A surface rich in aspartate and glutamate poses an awkward problem for an antibody. Carboxylates are costly to take out of water unless they find hydrogen bonds or positive charges, yet the hydrophobic side chains between them invite close packing. The largely helical site on this target, an ArsR/SmtB family transcription factor from Lactobacillales, presents just such a mixture.

Target sequence: MSQDNKLIDDDRLLQKVQKIFHILSNETRLRIILSLDEQEMNVRQLEEAVGLSQSAISHQLAILRECDLVNSEKIGKTRVYRLSDDHVRGMIDTLVIHSQEQDQQE

Starting antibody Fv: VH: QVQLKESGPGILQPSQTLSLTCSFSGFSSLVNFLGKSWIRQPSGKGLEWLAHINPIDDKYYNPSLKSRLKISKDTSNNQVFLKITSVDTADTATYYCVQSKVGYWGQGTSVTVSS VL: DIVLTQSPGSLAVSLGQRATISCRASESLRTEILDNLHWYQQKPGQPPKLLIYRASTRISGIPDRFSGSGSRTDFTLTINPVEADDVATYYCQQDYNRLETFGAGTKLEIK

Here is the predicted structure of the unmutated complex.
């Protein structure tokens, strides 16, 4: 064992971080994320907020869940979605705030 | 330029309904999407949150004023509205339209309820 | 309703000295790791201006002499050193739940 397993984990971490940025570069997924930042929502509420079909919203939610940006809980017959944790919420809010500061400085 | 602009009647008499309009422009499509709030401030006094409306048209109201408040939006024209029924002199204040997540406040519109 | 109690109601501080403003919440404002307490500055005739986001994060363009600290129920805004431009009323505000509230404000004056 000539090398520490941490070097392998570093490469995987870079790939995970890169994937998150790629996922967030999509406008529809950003709108879903921003909606969930306001409150927890089911798919019907998200289709209303984003203005897309239920199947399109469900597809985007699956992508976001795979990257651990959102999670869900079944409450009765309805599946309710939320941002996965405060790390995700903090990251998104910081990016939005930073982007608006640049607009104001123009 | 990013801008939130409030408009209202300026002066009302007691028992009338106060109608306020917030128009926003210059925001990115993301910020236009975010919910908006109304906050008021009587002259020389503190800030009082009134209402919030989110992208799915869910509405939240200050519990002490809830029976008199109605918030709504017109997404196609980038506008949010607030109505306050049965006004009295205690409703005299500057009214602000606010996007709280990014800390954007309009300049405010002054409303006086004169007896 | 979450009540935010600011103290003092007003204070006068000499130029170059430290000002300390307290905000206490009636219940914890912490979600998992984020304290949902914000600080605003309001100068006469102007709308409030966001200074500190989530207890301790300074907004871009805000001088580093402004700092926020605290967690859960007890929060502090510190201005050090105080400059003439800092004459204003300072508010804490919470958005932990959907029913936002403000502290009553603290007026800062130069003595």
């Amino acid at each position: 064992m000539s090398q520490d397993n941490k070097l392998i984990d570093d490469d995987r971490l870079l790939q995970k971080v890169q994937k998150i940025f790629h996922i967030l570069s999509n406008e529809t997924r950003l709108r879903i994320i921003l909606s969930l930042d306001e409150q927890e929502m089911n798919v019907r509420q998200l289709e209303e907020a984003v203005g897309l079909s239920q199947s399109a919203i469900s597809h985007q939610l699956a992508i976001l869940r795979e990257c651990d940006l959102v999670n869900s809980e079944k409450i009765g017959k309805t599946r309710v979605y939320r941002l996965s944790d405060d790390h995700v919420r903090g990251m998104i809010d910081t990016l939005v705030i930073h982007s608006q500061e640049q607009d104001q400085q123009e | 330029q990013v801008q939130l602009k409030e408009s209202g009647p300026g002066i009302l008499q007691p028992s009338q309904t106060l109608s306020l309009t917030c128009s926003f422009s210059g925001f990115s499509s993301l910020v236009n999407f975010l919910g908006k709030s109304w906050i008021r401030q009587p002259s020389g006094k503190g800030l009082e949150w009134l209402a919030h409306i989110n992208p799915i048209d869910d509405k939240y109201y200050n519990p002490s004023l809830k029976s008199r408040l109605k918030i709504s939006k017109d997404t196609s024209n980038n506008q949010v509205f607030l109505k306050i029924t049965s006004v009295d002199t205690a409703d005299t204040a500057t009214y602000y339209c606010v996007q709280s997540k990014v800390g954007y406040w309009g300049q405010g519109t002054s409303v006086t309820v004169s007896s | 309703d979450i009540v935010l109690t600011q103290s003092p109601g007003s204070l006068a501080v000499s130029l170059g000295q430290r000002a300390t403003i307290s905000c206490r919440a009636s219940e914890s404002l912490r979600t998992e790791i984020l304290d949902n307490l914000h600080w605003y500055q309001q100068k006469p005739g102007q709308p409030p201006k966001l200074l500190i986001y989530r207890a301790s994060t300074r907004i871009s363009g805000i001088p580093d002499r402004f700092s926020g600290s605290g967690s859960r129920t007890d929060f502090t805004l510190t201005i050090n050193p105080v400059e003439a431009d800092d004459v204003a009323t300072y508010y804490c505000q919470q958005d932990y739940n959907r029913l936002e509230t403000f502290g009553a404000g603290t007026k800062l004056e130069i003595k």

All structures and binding changes described here are computational predictions, not experimental observations. Antibody residues are labelled HC (heavy chain) or LC (light chain) and numbered sequentially along each chain; residues with neither label belong to the target.

## Round 1: HC Pro55

Leucine in place of HC Pro55, in CDR-H2, leaves the modelled interaction about as strong as at the start. Proline rests against Glu38, whereas leucine also reaches Ser35, Met41 and Ala49 and forms a backbone hydrogen bond to Glu38. However, HC Phe33 loses its contacts with target Leu34, Ser35 and Ala49, so gains and losses may cancel. The starting design stays.

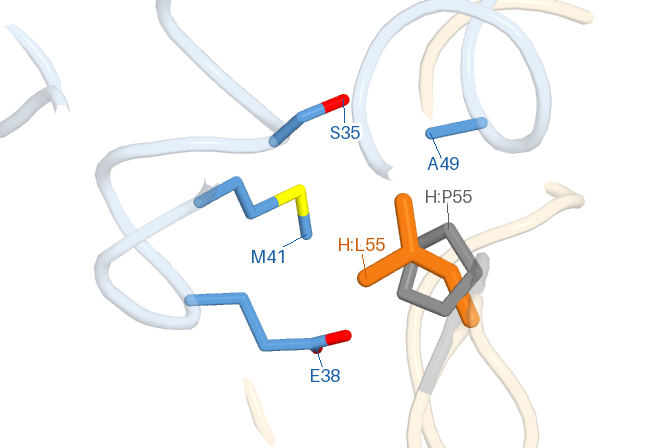
Leucine in place of HC Pro55, with the old side chain gray, the new one orange, and target Ser35, Glu38, Met41 and Ala49 blue. Each close-up shows one of several predicted models, with close polar atoms joined by dashes; the text follows the consensus of the predictions, so the two can differ.

## Round 2: HC Asp58

With threonine in place of HC Asp58, also in CDR-H2, the modelled interaction gets stronger. Both residues hydrogen-bond to Gln39, and HC Tyr60 actually loses its bond to that glutamine. A plausible explanation is that threonine preserves the polar contact while removing a negative charge near an acidic surface. This becomes the best design so far.

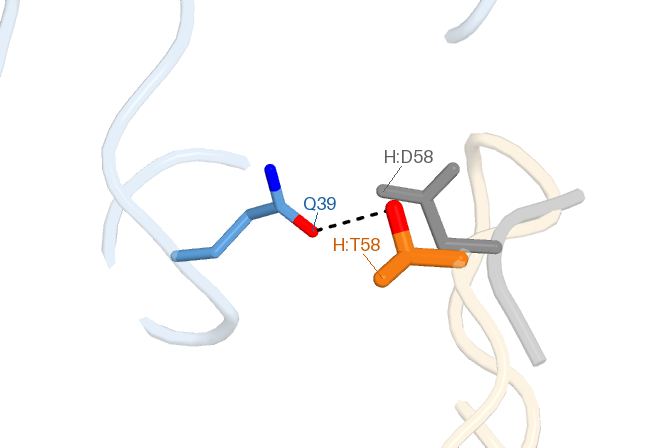
Threonine in place of HC Asp58, with target Gln39.

## Round 3: HC Leu30

Glycine in place of HC Leu30, in CDR-H1, is predicted to be tolerated. Leucine lies against target Leu34 and Val96, while glycine only grazes the former. New contacts elsewhere, including HC Ile56 with Glu48, may make up for the lost hydrophobic packing. With no net gain, the leucine stays.

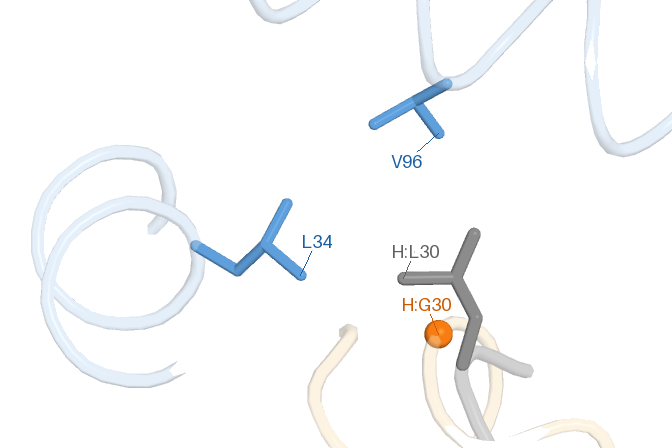
Glycine in place of HC Leu30, with target Leu34 and Val96.

## Round 4: LC Ser60

The modelled interaction holds steady with asparagine in place of LC Ser60, in CDR-L2. Either residue sits against Glu101 and hydrogen-bonds to it through the backbone, which probably makes the choice between these small polar side chains unimportant. Serine is retained.

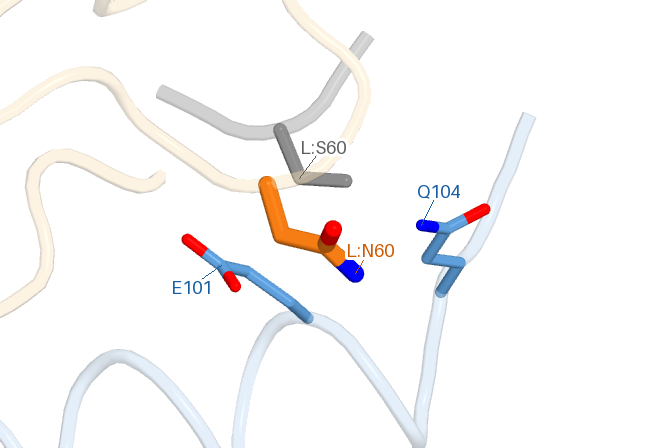
Asparagine in place of LC Ser60, with target Glu101 and Gln104.

## Round 5: HC Phe33

Histidine in place of HC Phe33, in CDR-H1, makes little predicted difference. The phenyl ring touches target Arg31, Leu34, Ser35 and Ala49, while the more polar histidine finds no lasting contact. Evidently a residue can have many neighbours and still contribute little in the model. The replacement is not kept.

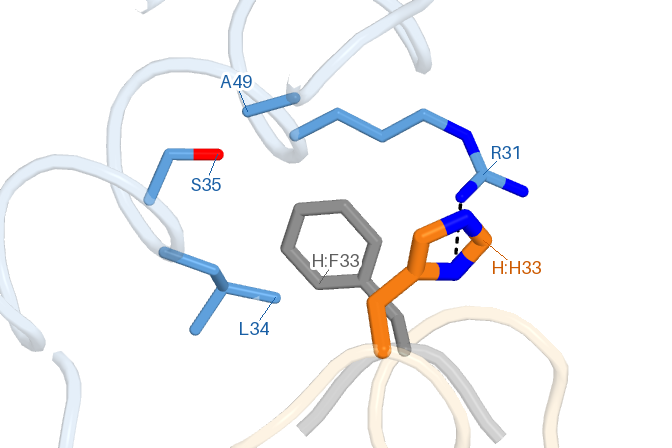
Histidine in place of HC Phe33, with target Arg31, Leu34, Ser35 and Ala49.

## Round 6: HC Tyr60

Serine in place of HC Tyr60, in CDR-H2, is predicted to be tolerated. In the best design so far, tyrosine only brushes Gln39, so there is probably little to lose when the shorter serine falls out of contact. Tyrosine stays.

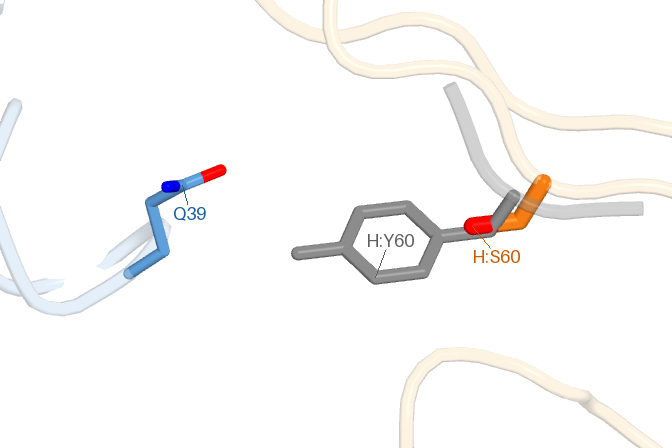
Serine in place of HC Tyr60, with target Gln39.

## Round 7: HC Leu34 and LC Glu32

Proline in place of HC Leu34 and glutamine in place of LC Glu32 together leave the modelled interaction essentially unchanged. In CDR-H1, leucine skims Glu38 and Val96, and proline skims only Glu38. In CDR-L1, glutamine keeps glutamate's packing against Asp85 and Asp86 and its hydrogen bonds with Asp86, while removing the charge repulsion. Losses elsewhere, including the bond from HC His52 to Glu38, may offset that relief, but the replacements cannot be judged separately. Neither is carried forward.

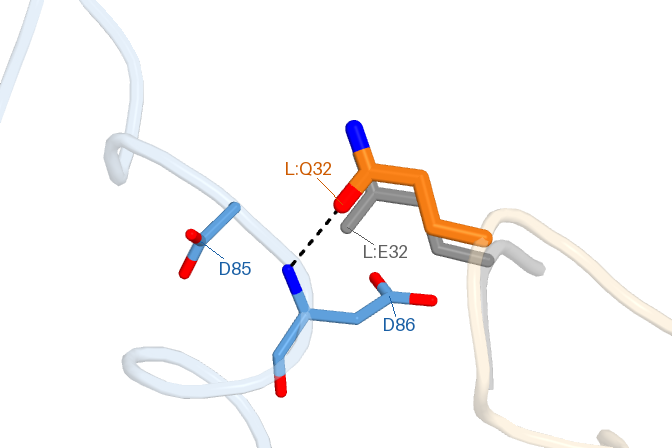
Glutamine in place of LC Glu32, with target Asp85 and Asp86.

## Round 8: HC Ser29

Glycine in place of HC Ser29, in CDR-H1, is predicted to be neutral. Serine has only a glancing contact with Arg31 and glycine has no stable one, suggesting that the hydroxyl does little in this design. Serine remains.

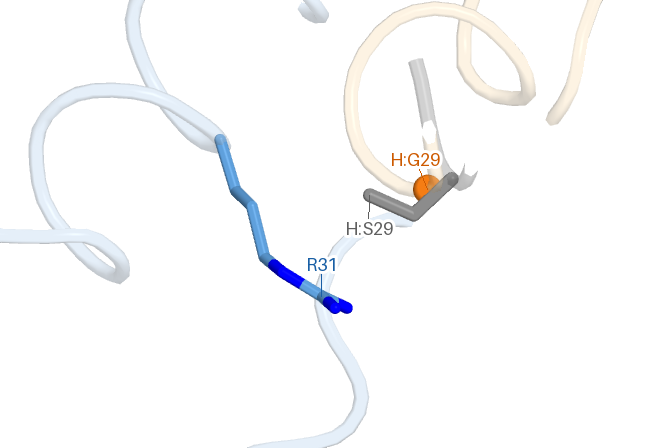
Glycine in place of HC Ser29, with target Arg31.

## Round 9: HC His52

With asparagine in place of HC His52, in CDR-H2, the modelled interaction scarcely changes. The shorter side chain gives up histidine's hydrogen bond to Glu38. Meanwhile HC Val102 settles against Val96 and Ile97, a hydrophobic gain that may compensate. The best design so far stands.

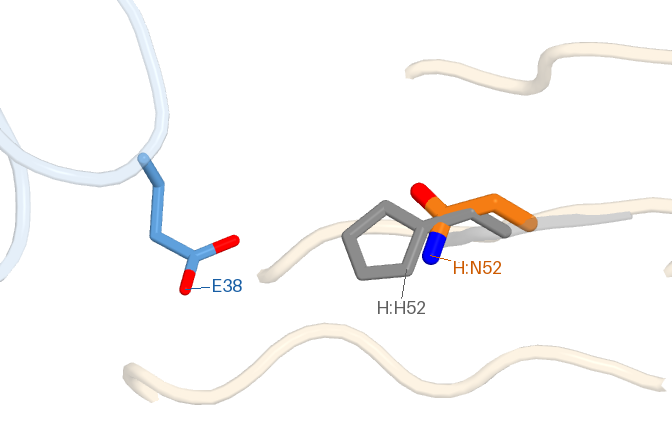
Asparagine in place of HC His52, with target Glu38.

## Round 10: LC Tyr53

Phenylalanine in place of LC Tyr53, a framework residue, is predicted to be tolerated. Tyrosine leans on Ile97, and phenylalanine keeps that contact while also touching Asp93. The ring seems able to do this job without its hydroxyl, but the replacement brings no advantage and is dropped.

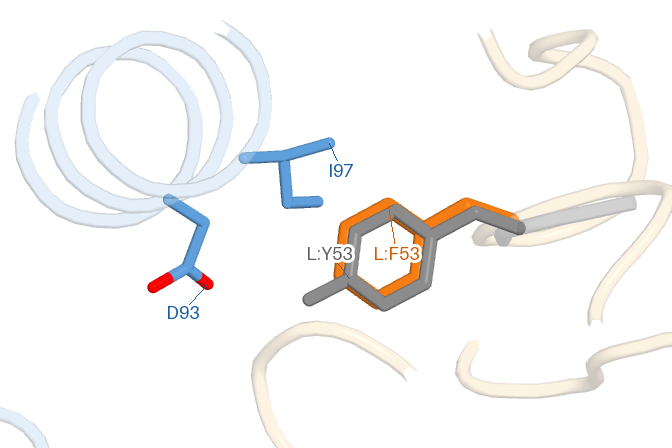
Phenylalanine in place of LC Tyr53, with target Asp93 and Ile97.

## Round 11: HC Lys101 and LC Glu32

With tyrosine in place of HC Lys101 and lysine in place of LC Glu32, the modelled interaction gets much weaker. Beforehand, the CDR-H3 lysine forms salt bridges with Asp37 and Asp93, and the CDR-L1 glutamate fits against Asp85 and Asp86. Afterwards, the antibody cannot be placed reliably on the target, so its new contacts are unknown. Neutral tyrosine cannot form salt bridges, which is a likely cost, but either replacement or both could be responsible. Both are discarded.

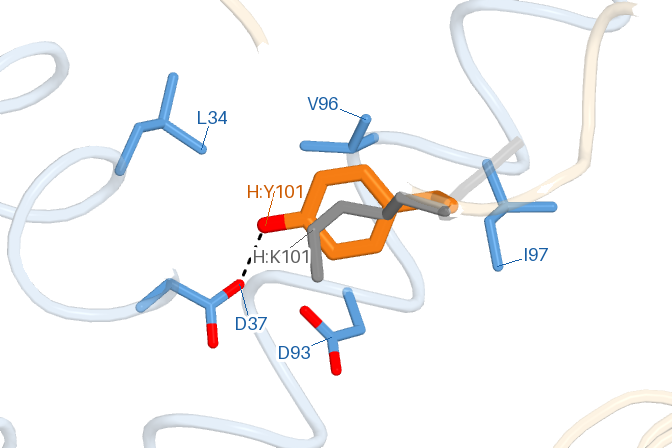
Tyrosine in place of HC Lys101, with target Leu34, Asp37, Asp93, Val96 and Ile97.

## Round 12: HC Pro55

Leucine in place of HC Pro55, now alongside HC Thr58, is predicted to be advantageous. Leucine again extends the packing from Glu38 to Ser35, Met41 and Ala49, the last two being natural partners for an aliphatic side chain. HC Ile56 also gains contact with Glu48, although HC Phe33 leaves Ser35 and HC His52 loses its bond to Glu38.

The contacts do not fully explain the difference from round 1, but they show similar packing in both, a reminder that a replacement's value can depend on its background. The best design so far now carries HC Leu55 and HC Thr58.

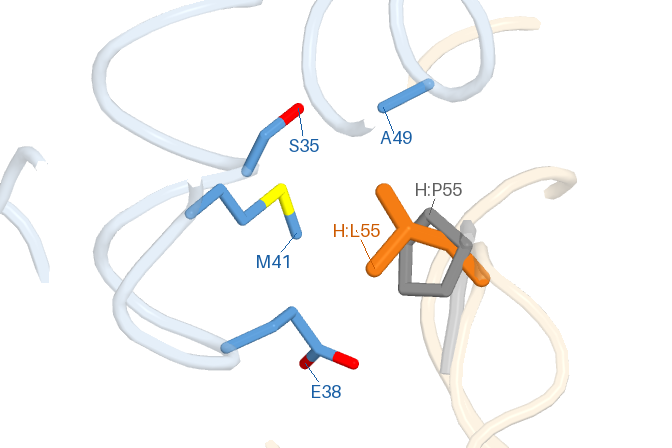
Leucine in place of HC Pro55, with target Ser35, Glu38, Met41 and Ala49.

## Round 13: LC Asn36

Predicted binding is much the same with phenylalanine in place of LC Asn36, in CDR-L1. By this stage asparagine has no persistent target contact, and the larger ring only just reaches Arg89. The added bulk apparently finds little to cover, and it is not kept.

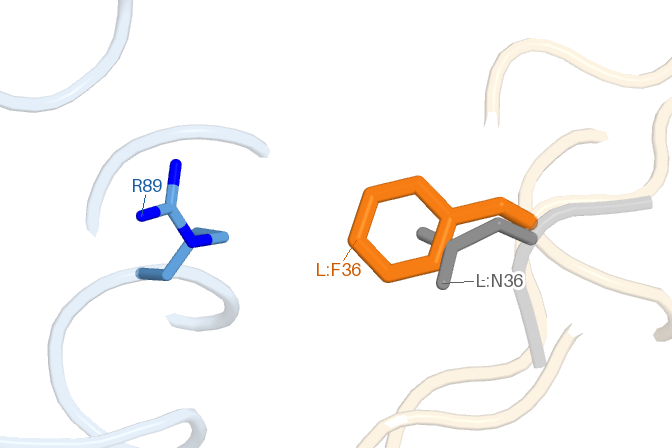
Phenylalanine in place of LC Asn36, with target Arg89.

## Round 14: LC Glu32

Histidine in place of LC Glu32 is predicted to be severely damaging. Histidine still touches Asp86 and bonds to it through its own backbone, but loses glutamate's packing against Asp85 and the hydrogen bond to the backbone of Asp86. LC Tyr53 also stops packing against Asp93.

Removing a negative charge beside aspartates looks sensible, yet fit seems to matter more here. Glutamine, which resembles glutamate in shape, preserves the local contacts in round 7, whereas the ring does not. Glutamate stays.

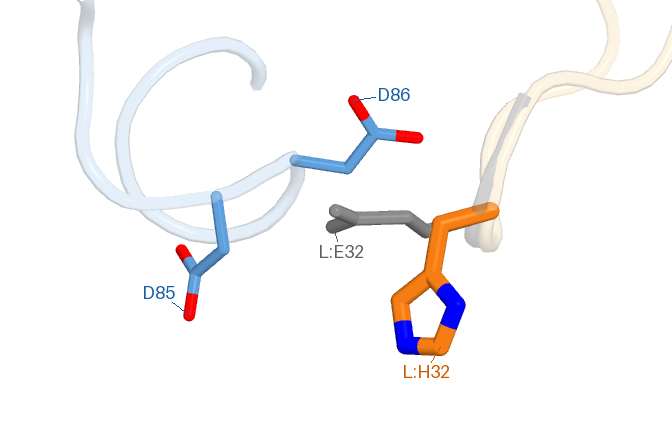
Histidine in place of LC Glu32, with target Asp85 and Asp86.

## Round 15: LC Leu34

The modelled interaction gets far weaker with tyrosine in place of LC Leu34, in CDR-L1. The backbone hydrogen bond and packing with Asp86 survive, but the side chain trades contact with Arg89 for Gly90. Packing is also lost between LC Tyr53 and Asp93 and between LC Ile59 and Glu101. These distant losses suggest that the bulky ring nudges the light chain out of position. Leucine is retained.

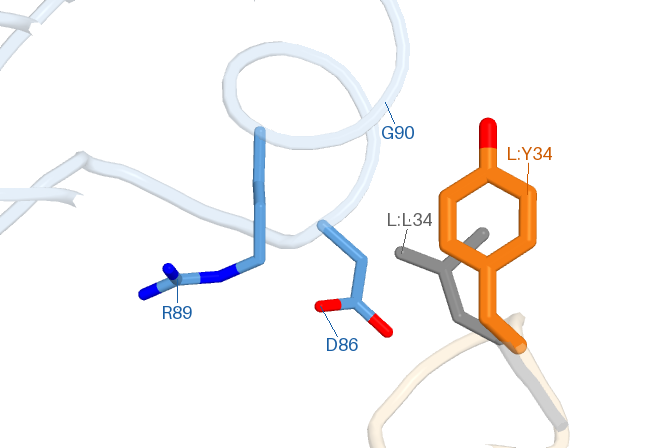
Tyrosine in place of LC Leu34, with target Asp86, Arg89 and Gly90.

## Round 16: HC Val31 and HC Phe33

With isoleucine in place of HC Val31 and glycine in place of HC Phe33, the modelled interaction gets stronger. Valine merely grazes Gln100, whereas isoleucine packs against hydrophobic Val96. Glycine gives up the ring's remaining contact, with Arg31, while backbone hydrogen bonds appear from HC Ser29 to Arg31 and from HC Leu55 to Glu38. CDR-H1 may settle more closely with its bulk redistributed, though neither replacement can be credited alone. Both join the best design so far.

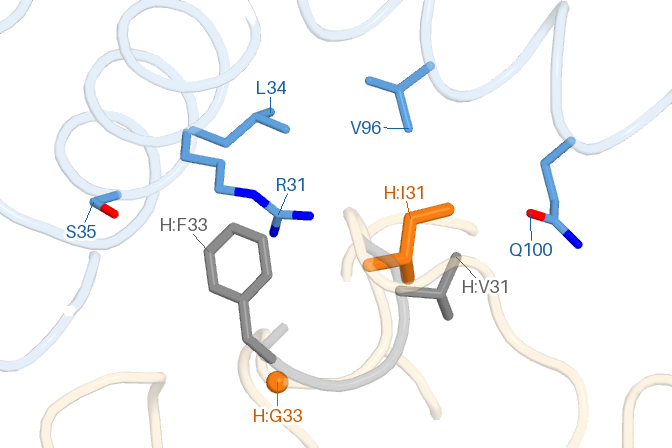
Isoleucine in place of HC Val31 and glycine in place of HC Phe33, with target Arg31, Leu34, Ser35, Val96 and Gln100.

## Round 17: LC Tyr53

Histidine in place of LC Tyr53 is predicted to be tolerated. The smaller ring stays against Ile97 but lacks the hydrogen bond that tyrosine makes to Asp93 in this design. That bond may offer little over bonding to water. The replacement is not adopted.

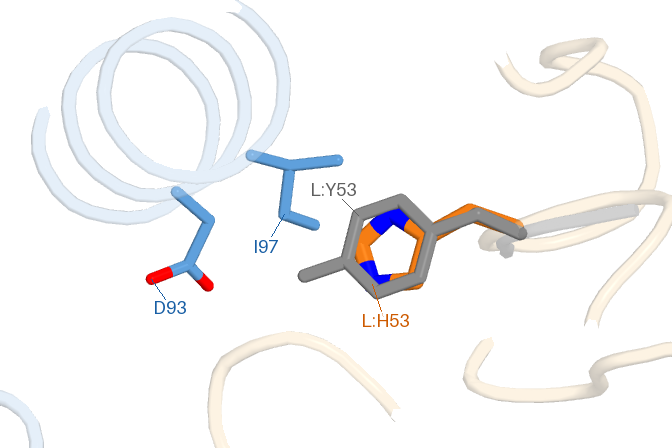
Histidine in place of LC Tyr53, with target Asp93 and Ile97.

## Round 18: LC Tyr53

Phenylalanine in place of LC Tyr53 again leaves the modelled interaction about level. It packs against Asp93 instead of hydrogen-bonding to it, and still meets Ile97. Every ring tried here keeps the Ile97 contact, which may explain why they fare alike. Tyrosine stays.

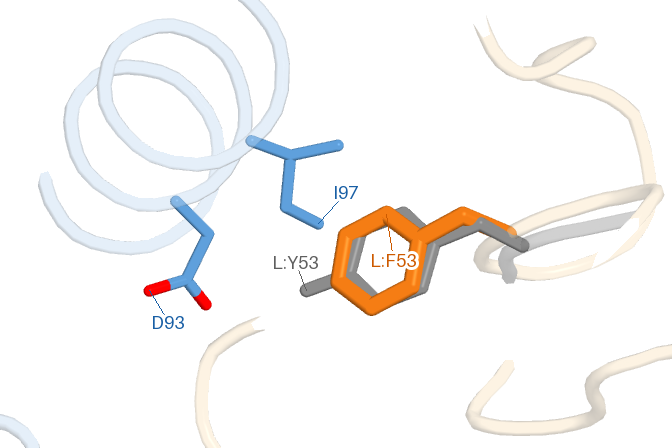
Phenylalanine in place of LC Tyr53, with target Asp93 and Ile97.

## What the target favors

The best design overall comes from round 16, and its modelled interaction is much stronger than that of the start, with a confidently predicted interface. It carries HC Ile31, HC Gly33, HC Leu55 and HC Thr58, with the light chain unchanged.

Final design: VH: QVQLKESGPGILQPSQTLSLTCSFSGFSSLINGLGKSWIRQPSGKGLEWLAHINLIDTKYYNPSLKSRLKISKDTSNNQVFLKITSVDTADTATYYCVQSKVGYWGQGTSVTVSS VL: DIVLTQSPGSLAVSLGQRATISCRASESLRTEILDNLHWYQQKPGQPPKLLIYRASTRISGIPDRFSGSGSRTDFTLTINPVEADDVATYYCQQDYNRLETFGAGTKLEIK

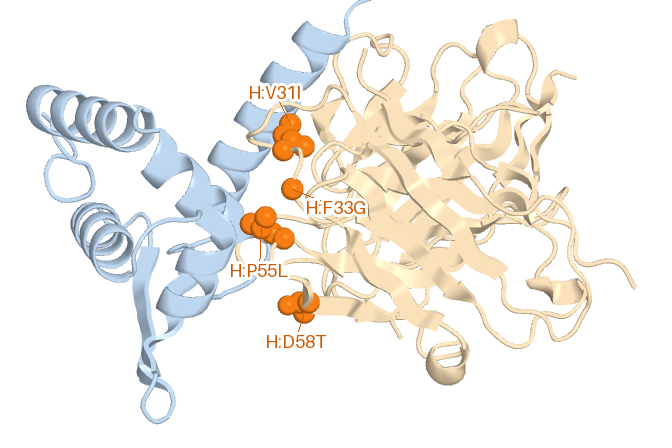
The final complex, with the target pale blue, the antibody pale orange and the side chains that differ from the start as orange spheres.

On the heavy chain, the predictions favor aliphatic packing and neutral polar contact: HC Leu55 against Ser35, Glu38 and Ala49, HC Thr58 bonded to Gln39, and HC Ile31 against Val96 in combination with HC Gly33. They also support keeping a positive charge at HC Lys101, between Asp37 and Asp93, although that position is never tested alone.

On the light chain, they favor preserving the fit of CDR-L1 around Asp86, with a side chain shaped like glutamate or glutamine at LC position 32 and leucine at LC position 34. LC position 53 accepts several aromatic rings. The changes to avoid are histidine in place of LC Glu32, tyrosine in place of LC Leu34, and the pairing of HC Tyr101 with LC Lys32.